Biochemist: This site mixes exposed hydrophobic side chains with loops rich in polar backbone groups. How does a binder cover the first without depriving the second of hydrogen bonds? The target is a macro domain-containing protein from Chondrinema litorale, possibly just one domain of it.

Target sequence: MSKLAIIKGDITEVEVDAIVNSSNTNLLGYANGNGVTATILKKGGGDILKACKQVIIKKGSLLPGEAVLTTAGKLQAKKIIHTVGPIWNDGQSQEEILLTNCYDNALQLAVEHGLSSIAFPNISTGFYKFPIEIAAEIAIGTCQWFLKKEEGKILQKVLIVCHNEANYKQCMLALEKSKH

Starting minibinder, 73 residues: MSEKEKIKKRNKKLFKKQLTLEIKQLRKALEKGGDFVIPDEAIEALELLKQNNPDNREVIEDVIEEYKKIKKQ

Backbone model:
């Protein structure tokens, strides 16, 4: 059975060790009222914000592609992995490499902290306008490649949690293409 | 230039570019009447970012001002 699966749903309600938050460089930023970050903050409570503030104090900002781990507060997950997705600039700013790094670095953090399951939102395909077809190929390809590596064997479940049909369709298509 | 200095210089450019794009996207969304949530701690975090990134002070100050405008709505 493949460890990588694609579902539709609310990432804050899936049962995994870590959920990934698609964040901005100040970790606390502005959030679309219906987006993943807003949902995490609303349901997770103030301990998440406190942890994000401590990341800024200790380490500074996150660059696009980077990831950090915090408490999940009141959420069902054990941890939140915050990553900064690239904002699409017509492919002129290495956005594909940066998005690859979001997935790879989040997966690496999960492994380093002994977490065995992780759920990703559709990073950068909403407000940040990353083309959904390309983003889906990166998400699927990066997760599959990571799962083949020795350090990836600790992961038992990697979910891509899609909030809409367009992302779901493109992730399913990317998964089908990868079987060849 | 050392490898560490090359990486640090590239990171400063990437940071500035991401912040510039983030503020551009925020301005566009406000023009379209987007619904936004701004945590009370967001401005506080941006002030900390400014302290840690003096080379990008002006861009970070622009972001802080936009956040303040949104919170006044």
């Amino acid at each position: 059975m493949s460890k990588l699966a694609i579902i539709k749903g609310d990432i804050t309600e899936v049962e995994v060790d870590a959920i990934v938050n698609s964040s901005n460089t100040n970790l606390l930023g502005y959030a679309n009222g219906n987006g993943v970050t807003a949902t995490i903050l609303k349901k997770g409570g103030g301990d998440i914000l406190k942890a994000c503030k401590q990341v800024i104090i200790k380490k500074g900002s996150l660059l696009p592609g980077e990831a950090v781990l915090t408490t999940a507060g009141k959420l069902q997950a054990k941890k939140i992995i915050h990553t900064v997705g690239p904002i699409w600039n017509d492919g002129q700013s290495q956005e594909e490499i940066l998005l690859t790094n979001c997935y790879d670095n989040a997966l690496q953090l999960a492994v380093e902290h002994g977490l065995s399951s992780i759920a990703f939102p559709n990073i950068s395909t909403g407000f940040y306008k990353f083309p959904i077809e390309i983003a889906a190929e990166i998400a699927i390809g990066t997760c599959q490649w990571f799962l083949k590596k020795e350090e990836g064997k600790i992961l038992q479940k990697v979910l891509i949690v899609c909030h809409n049909e367009a992302n779901y369709k493109q992730c399913m298509l990317a998964l089908e293409k990868s079987k060849h | 230039m050392s490898e560490k200095e090359k990486i640090k210089k590239r990171n400063k450019k990437l940071f500035k570019k991401q912040l510039t794009l983030e503020i551009k996207q925020l301005r566009k969304a406000l023009e379209k009447g987007g619904d936004f949530v701004i945590p009370d701690e967001a401005i506080e975090a941006l002030e900390l970012l400014k302290q840690n990134n003096p080379d990008n002070r002006e861009v970070i100050e622009d972001v802080i001002e936009e956040y303040k405008k949104i919170k006044k709505q």

Structural biologist: The binder meets that surface mainly through its first two helices and the loop between them. Every structure here, like every gain, loss or tie, is computed rather than measured. Each step mutates the best binder so far, called the reference, and is judged against it.

Biochemist: Is glutamine in place of Leu49 likely to harm binding?

Structural biologist: No, it is predicted to be neutral, so the reference stands. In helix 2, leucine rests against target Asn26 and Ser61. Glutamine keeps both, reaches target Ile56 and hydrogen-bonds to the Thr25 backbone, while binder Gln18 loses target Val84. Gains and costs may cancel.

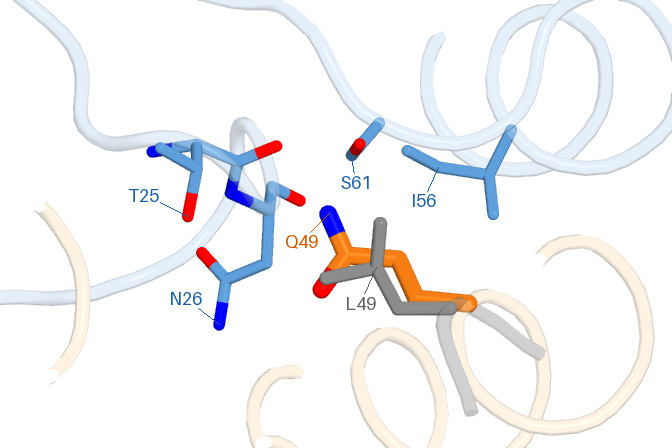
Glutamine in place of Leu49, with the old side chain gray, the new one orange, and target Thr25, Asn26, Ile56 and Ser61 blue. Here and below, any dashes link polar atoms that lie close in one sampled model; the text counts only contacts that most of the models share.

Biochemist: Might methionine in place of Leu19, with phenylalanine in place of Leu48, bind more poorly?

Structural biologist: No, better binding is expected, and this becomes the reference. In helix 2, Phe48 keeps leucine's contacts with target Lys53 and Ile57 and adds Ile56. Position 19, in helix 1, only grazes target Thr25 either way. The ring plausibly covers more hydrophobic surface, but other contacts rearrange too, and neither mutation is isolated.

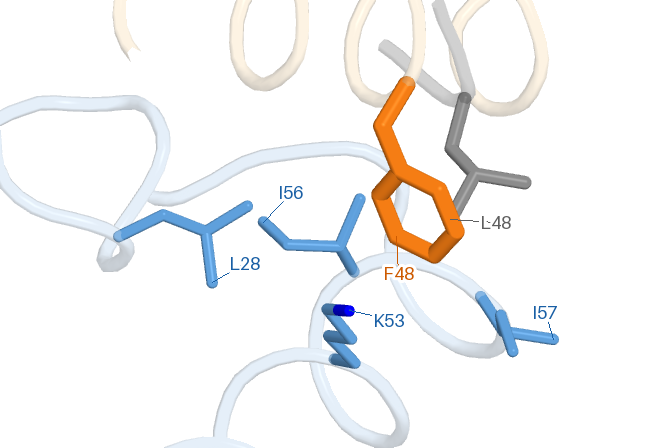
Phenylalanine in place of Leu48, with target Leu28, Lys53, Ile56 and Ile57.

Biochemist: Weaker or stronger with tyrosine in place of Leu26?

Structural biologist: Stronger, by prediction, and it is carried forward. This helix 1 leucine hardly reaches target Ala31 and Phe127. Tyrosine lies against both and hydrogen-bonds to the Ala31 backbone, so its longer side chain may fill a gap.

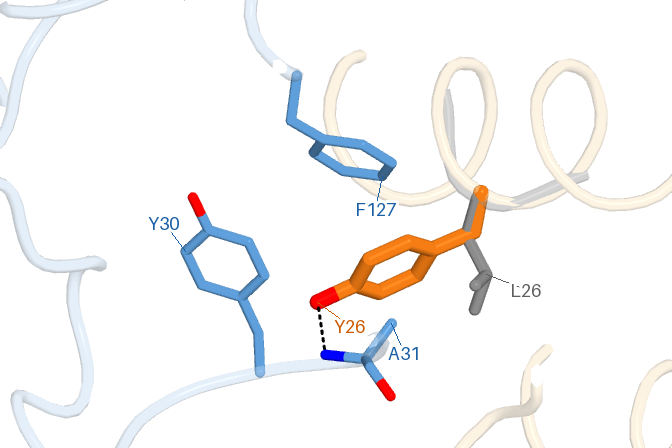
Tyrosine in place of Leu26, with target Tyr30, Ala31 and Phe127.

Biochemist: What do leucine in place of Gln18 and threonine in place of Asn52 do to complex formation?

Structural biologist: It is predicted to be strongly disfavoured. In the reference, Gln18 of helix 1 touches target Thr25, Pro64 and Ile87 and hydrogen-bonds to the Gly85 backbone, while Asn52 of helix 2 meets target Ile56 and Ile57. Leucine's side chain cannot make that bond, which may matter, but the variant cannot be placed reliably, so its contacts are unknown.

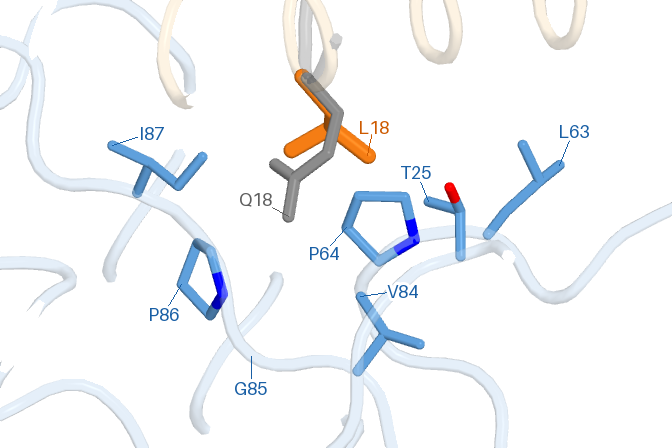
Leucine in place of Gln18, overlaid on the reference pose, with target residues including Thr25, Pro64, Gly85 and Ile87.

Biochemist: Can the variant with glutamine in place of Leu21 out-bind the reference?

Structural biologist: No, it is expected to fall short. From helix 1, leucine contacts target Ile87 and Asn89. Glutamine keeps only Ile87, and a polar amide is probably a poorer partner for that hydrocarbon.

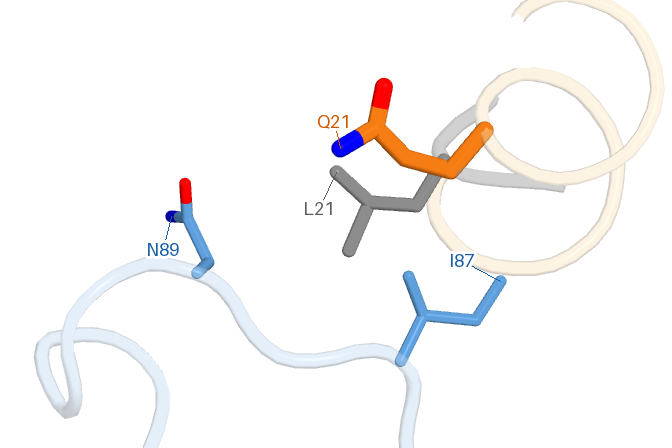
Glutamine in place of Leu21, with target Ile87 and Asn89.

Biochemist: Is glutamate in place of Tyr26 likely to be harmful?

Structural biologist: Yes, harm is predicted. Glutamate still meets target Phe127 but loses the packing and hydrogen bond at Ala31. A charge may sit poorly against this nonpolar patch, and new bonds from binder Glu22 to target Thr25 apparently do not compensate.

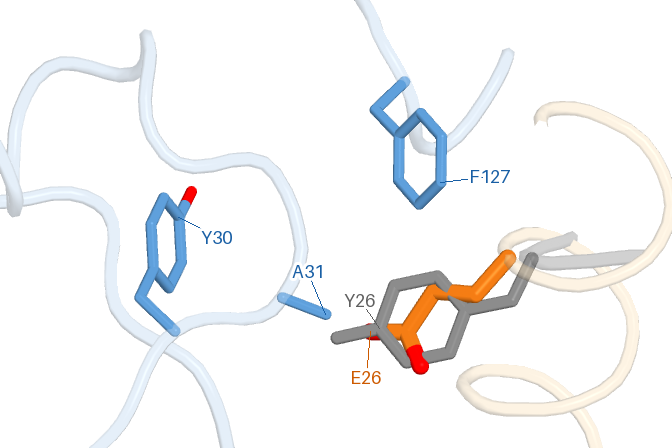
Glutamate in place of Tyr26, with target Tyr30, Ala31 and Phe127.

Biochemist: Might alanine in place of Leu21 give poorer binding?

Structural biologist: Yes, poorer binding is expected. Like glutamine, alanine retains target Ile87 and loses Asn89. Being nonpolar seems insufficient here without leucine's bulk.

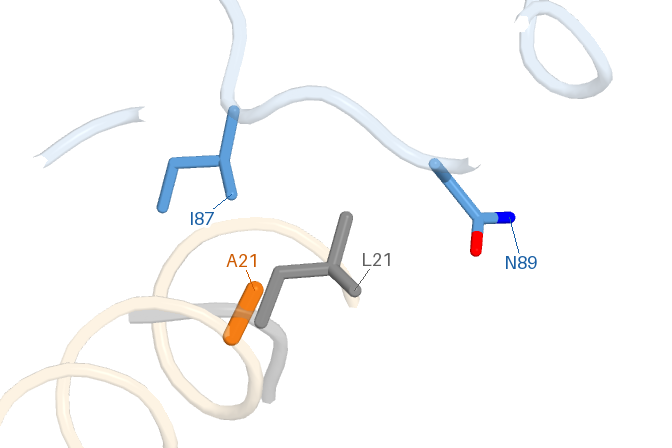
Alanine in place of Leu21, with target Ile87 and Asn89.

Biochemist: Weaker or stronger with serine in place of Leu14 and tyrosine in place of Phe48?

Structural biologist: Much weaker, as modelled. Leu14, in helix 1, covers target Pro64 and Leu98, whereas serine touches Leu63 instead. Tyr48 keeps target Ile57 but loses Lys53 and Ile56. The binder also shifts, and its Gln18 loses the bond to target Gly85. Both mutations add polarity at hydrophobic contacts, so either could be responsible.

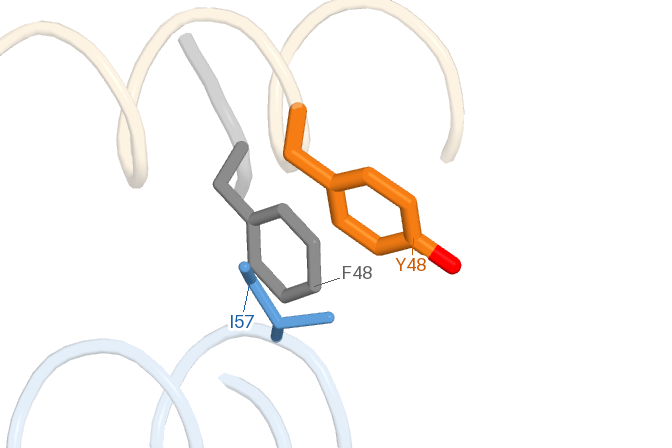
Tyrosine in place of Phe48, with the old binder overlaid on the new pose beside target Ile57.

Biochemist: How does complex formation fare with valine in place of Gln18 and phenylalanine in place of Tyr26?

Structural biologist: It is predicted to be heavily disfavoured. Valine keeps target Thr25 and Pro64 but loses Ile87 and the Gly85 hydrogen bond. Phenylalanine keeps target Phe127 but gives up Ala31. Losing bonds to the target backbone may be costly, though this step cannot divide the blame.

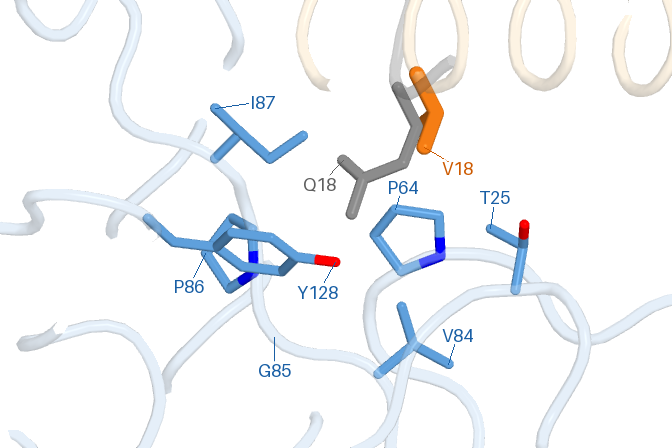
Valine in place of Gln18, with target residues including Thr25, Pro64, Gly85 and Ile87.

Biochemist: Can isoleucine in place of Asn52, with tyrosine in place of Asn53, beat the reference?

Structural biologist: No, its predicted binding falls far short. Asn52 lies against target Ile56 and Ile57, while the new isoleucine merely brushes Ile56. In the following loop, binder Asn53 hydrogen-bonds to target Ser61 and the Gly60 backbone; tyrosine bonds to the Ser61 backbone and loses Gly60. Binder Phe48 also loses target Lys53. Compact polar residues may fit this corner better.

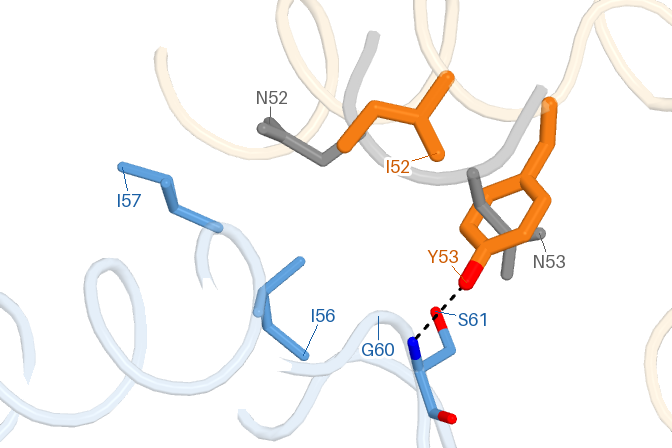
Isoleucine in place of Asn52 and tyrosine in place of Asn53, with target Ile56, Ile57, Gly60 and Ser61.

Biochemist: Are arginine in place of Lys17 and aspartate in place of Glu22 likely to hurt?

Structural biologist: Yes, this helix 1 pair is predicted to weaken binding. Arginine hydrogen-bonds to target Ser93, which lysine only skims. Aspartate keeps target Ile87 but loses glutamate's bond to Tyr128, perhaps because it is shorter, and binder Tyr26 loses its packing against target Ala31. Those losses may outweigh the gain.

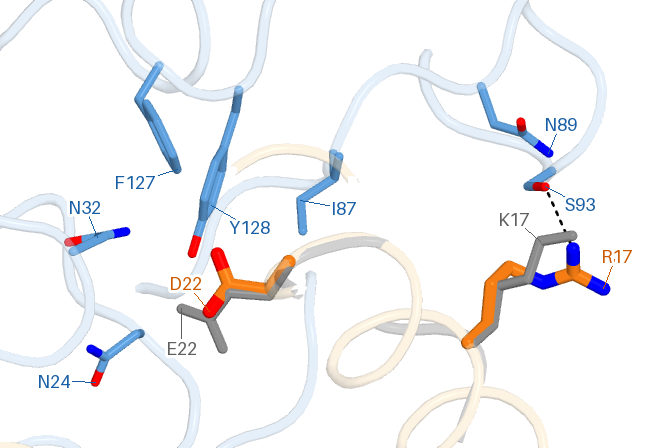
Arginine in place of Lys17 and aspartate in place of Glu22, with target residues including Ile87, Ser93 and Tyr128.

Biochemist: Might isoleucine in place of Gln25 make a poorer binder?

Structural biologist: No, similar binding is expected, and the reference stays. This helix 1 glutamine leans on target Phe127. Isoleucine does too and adds target Ile87, but extra contact brings no evident benefit.

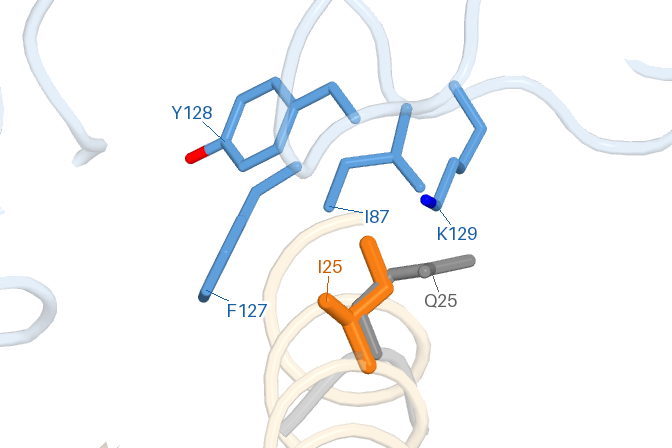
Isoleucine in place of Gln25, with target Ile87, Phe127, Tyr128 and Lys129.

Biochemist: Weaker or stronger with serine in place of Phe36?

Structural biologist: Weaker, in the prediction. From the loop after helix 1, phenylalanine reaches target Ala31, Asn32 and Phe127. Serine makes no lasting contact, presumably being too small to replace the ring.

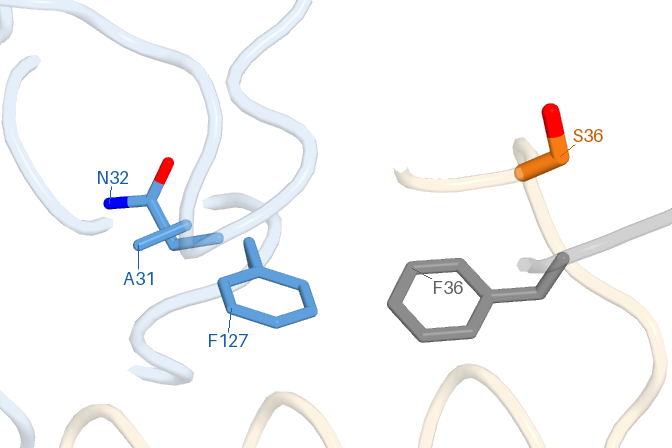
Serine in place of Phe36, with target Ala31, Asn32 and Phe127.

Biochemist: What does threonine in place of Ala45 mean for complex formation?

Structural biologist: It is predicted to be disfavoured. Alanine, in helix 2, sits against target Leu28. Threonine adds target Asn26 and Tyr30, yet binder Tyr26 loses its packing against target Ala31. A beta-branched residue may crowd the interface or suit the helix less well.

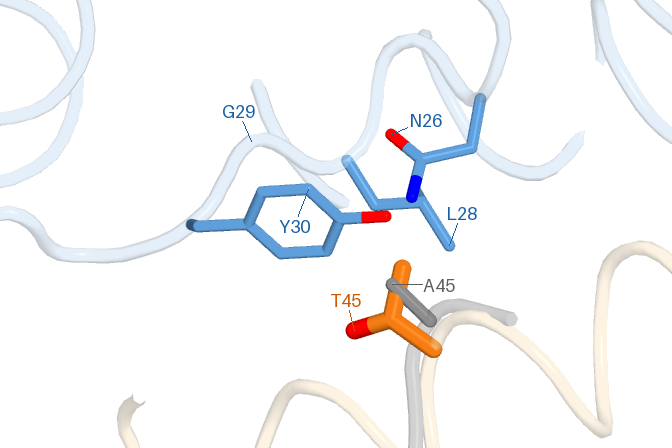
Threonine in place of Ala45, with target Asn26, Leu28, Gly29 and Tyr30.

Biochemist: Can isoleucine in place of Tyr26, with glutamate in place of Leu49, out-bind the reference?

Structural biologist: No, a tie is predicted, and neither is kept. Isoleucine retains target Phe127 but loses Ala31. Glutamate gives up target Asn26, reaches Gly60 and hydrogen-bonds to Ser61. A gain at 49 could offset a loss at 26, although the whole binder shifts, which clouds that reading.

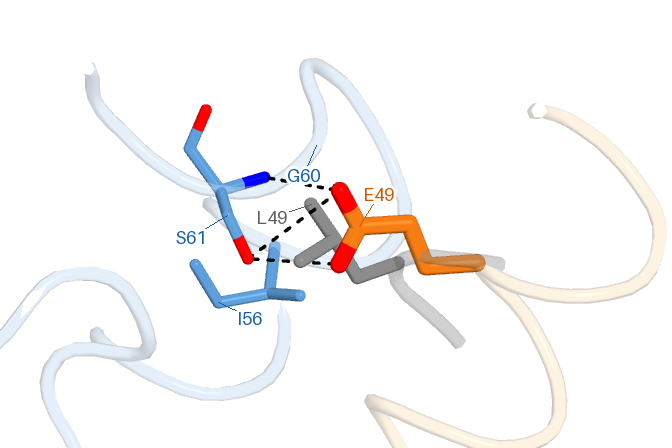
Glutamate in place of Leu49, with the old binder overlaid on the new pose beside target Ile56, Gly60 and Ser61.

Biochemist: Are glutamate in place of Lys17 and phenylalanine in place of Tyr26 likely to be harmful?

Structural biologist: No, they are computed to be neutral, leaving the reference unchanged. Glutamate turns a faint contact with target Ser93 into a hydrogen bond. Phenylalanine trades target Ala31 for Asn32 and keeps Phe127. Unless Glu17 compensates, tyrosine's hydroxyl looks dispensable, which points to Val18 as the likelier cause of the earlier large loss alongside Phe26.

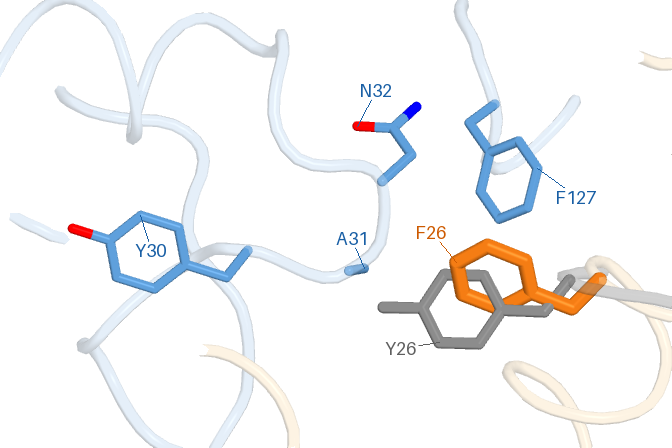
Phenylalanine in place of Tyr26, with target Tyr30, Ala31, Asn32 and Phe127.

Biochemist: Might glutamine in place of Leu49 give poorer binding in the current reference?

Structural biologist: No, better binding is expected, and it is kept. Leucine touches target Asn26, Ile56 and Ser61. Glutamine retains Asn26 and Ile56 and hydrogen-bonds to the target's Thr25 side chain and the Thr25 and Gly60 backbones, though binder Asn53 loses its bond to target Ser61. In the first step, the same mutation bonds only to the Thr25 backbone. The fuller network may explain why it helps in this background.

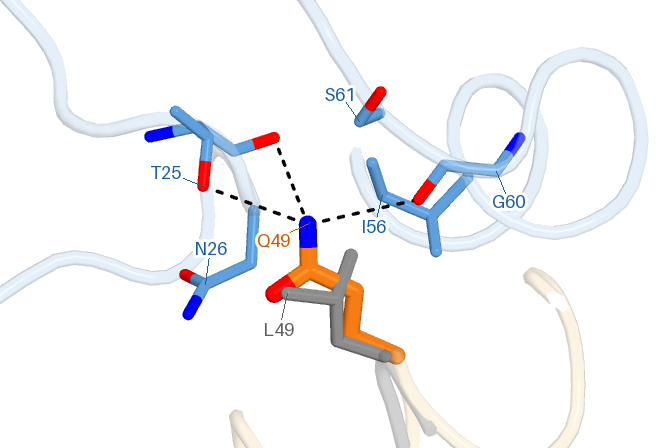
Glutamine in place of Leu49, with target Thr25, Asn26, Ile56, Gly60 and Ser61.

Biochemist: Which design comes out best overall?

Structural biologist: The one carrying Met19, Tyr26, Phe48 and Gln49, with a confidently modelled interface and far better predicted binding than the start.

Final sequence: MSEKEKIKKRNKKLFKKQMTLEIKQYRKALEKGGDFVIPDEAIEALEFQKQNNPDNREVIEDVIEEYKKIKKQ

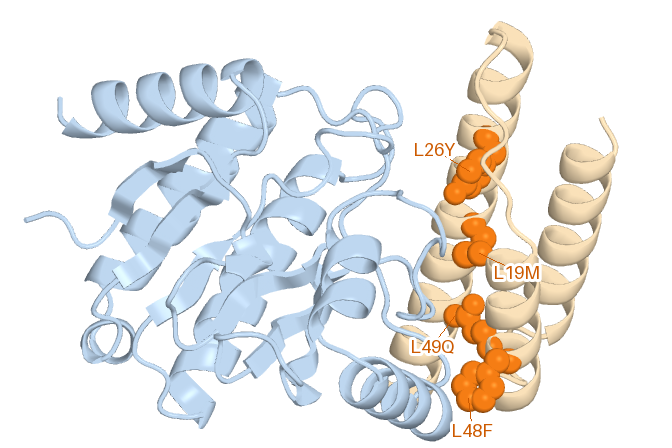
The final complex, with the target pale blue, the binder pale orange and side chains that differ from the start as orange spheres.

Biochemist: So what does this target want from a binder?

Structural biologist: The predictions favour substantial nonpolar side chains on its hydrophobic patches: binder Leu14 at target Pro64 and Leu98, Leu21 at target Ile87, a ring at 26 beside target Phe127, and Phe48 across target Ile56 and Ile57. They also favour keeping binder Phe36, although it is not among the final model's contacts, and a small alanine at 45.

Along the target's loops, they favour amides that hydrogen-bond to backbone: binder Gln18 to target Gly85, Gln49 to target Thr25 and Gly60, and Asn53 to target Gly60. Binder Glu22 and Asn52 seem worth retaining, but the evidence for 14, 18, 22, 48, 52 and 53 comes from paired mutations. Positions 17 and 25 appear more tolerant. The predictions argue against small or polar replacements at 21 and 36, glutamate at 26, threonine at 45, and exchanging those backbone-binding amides for hydrophobic side chains.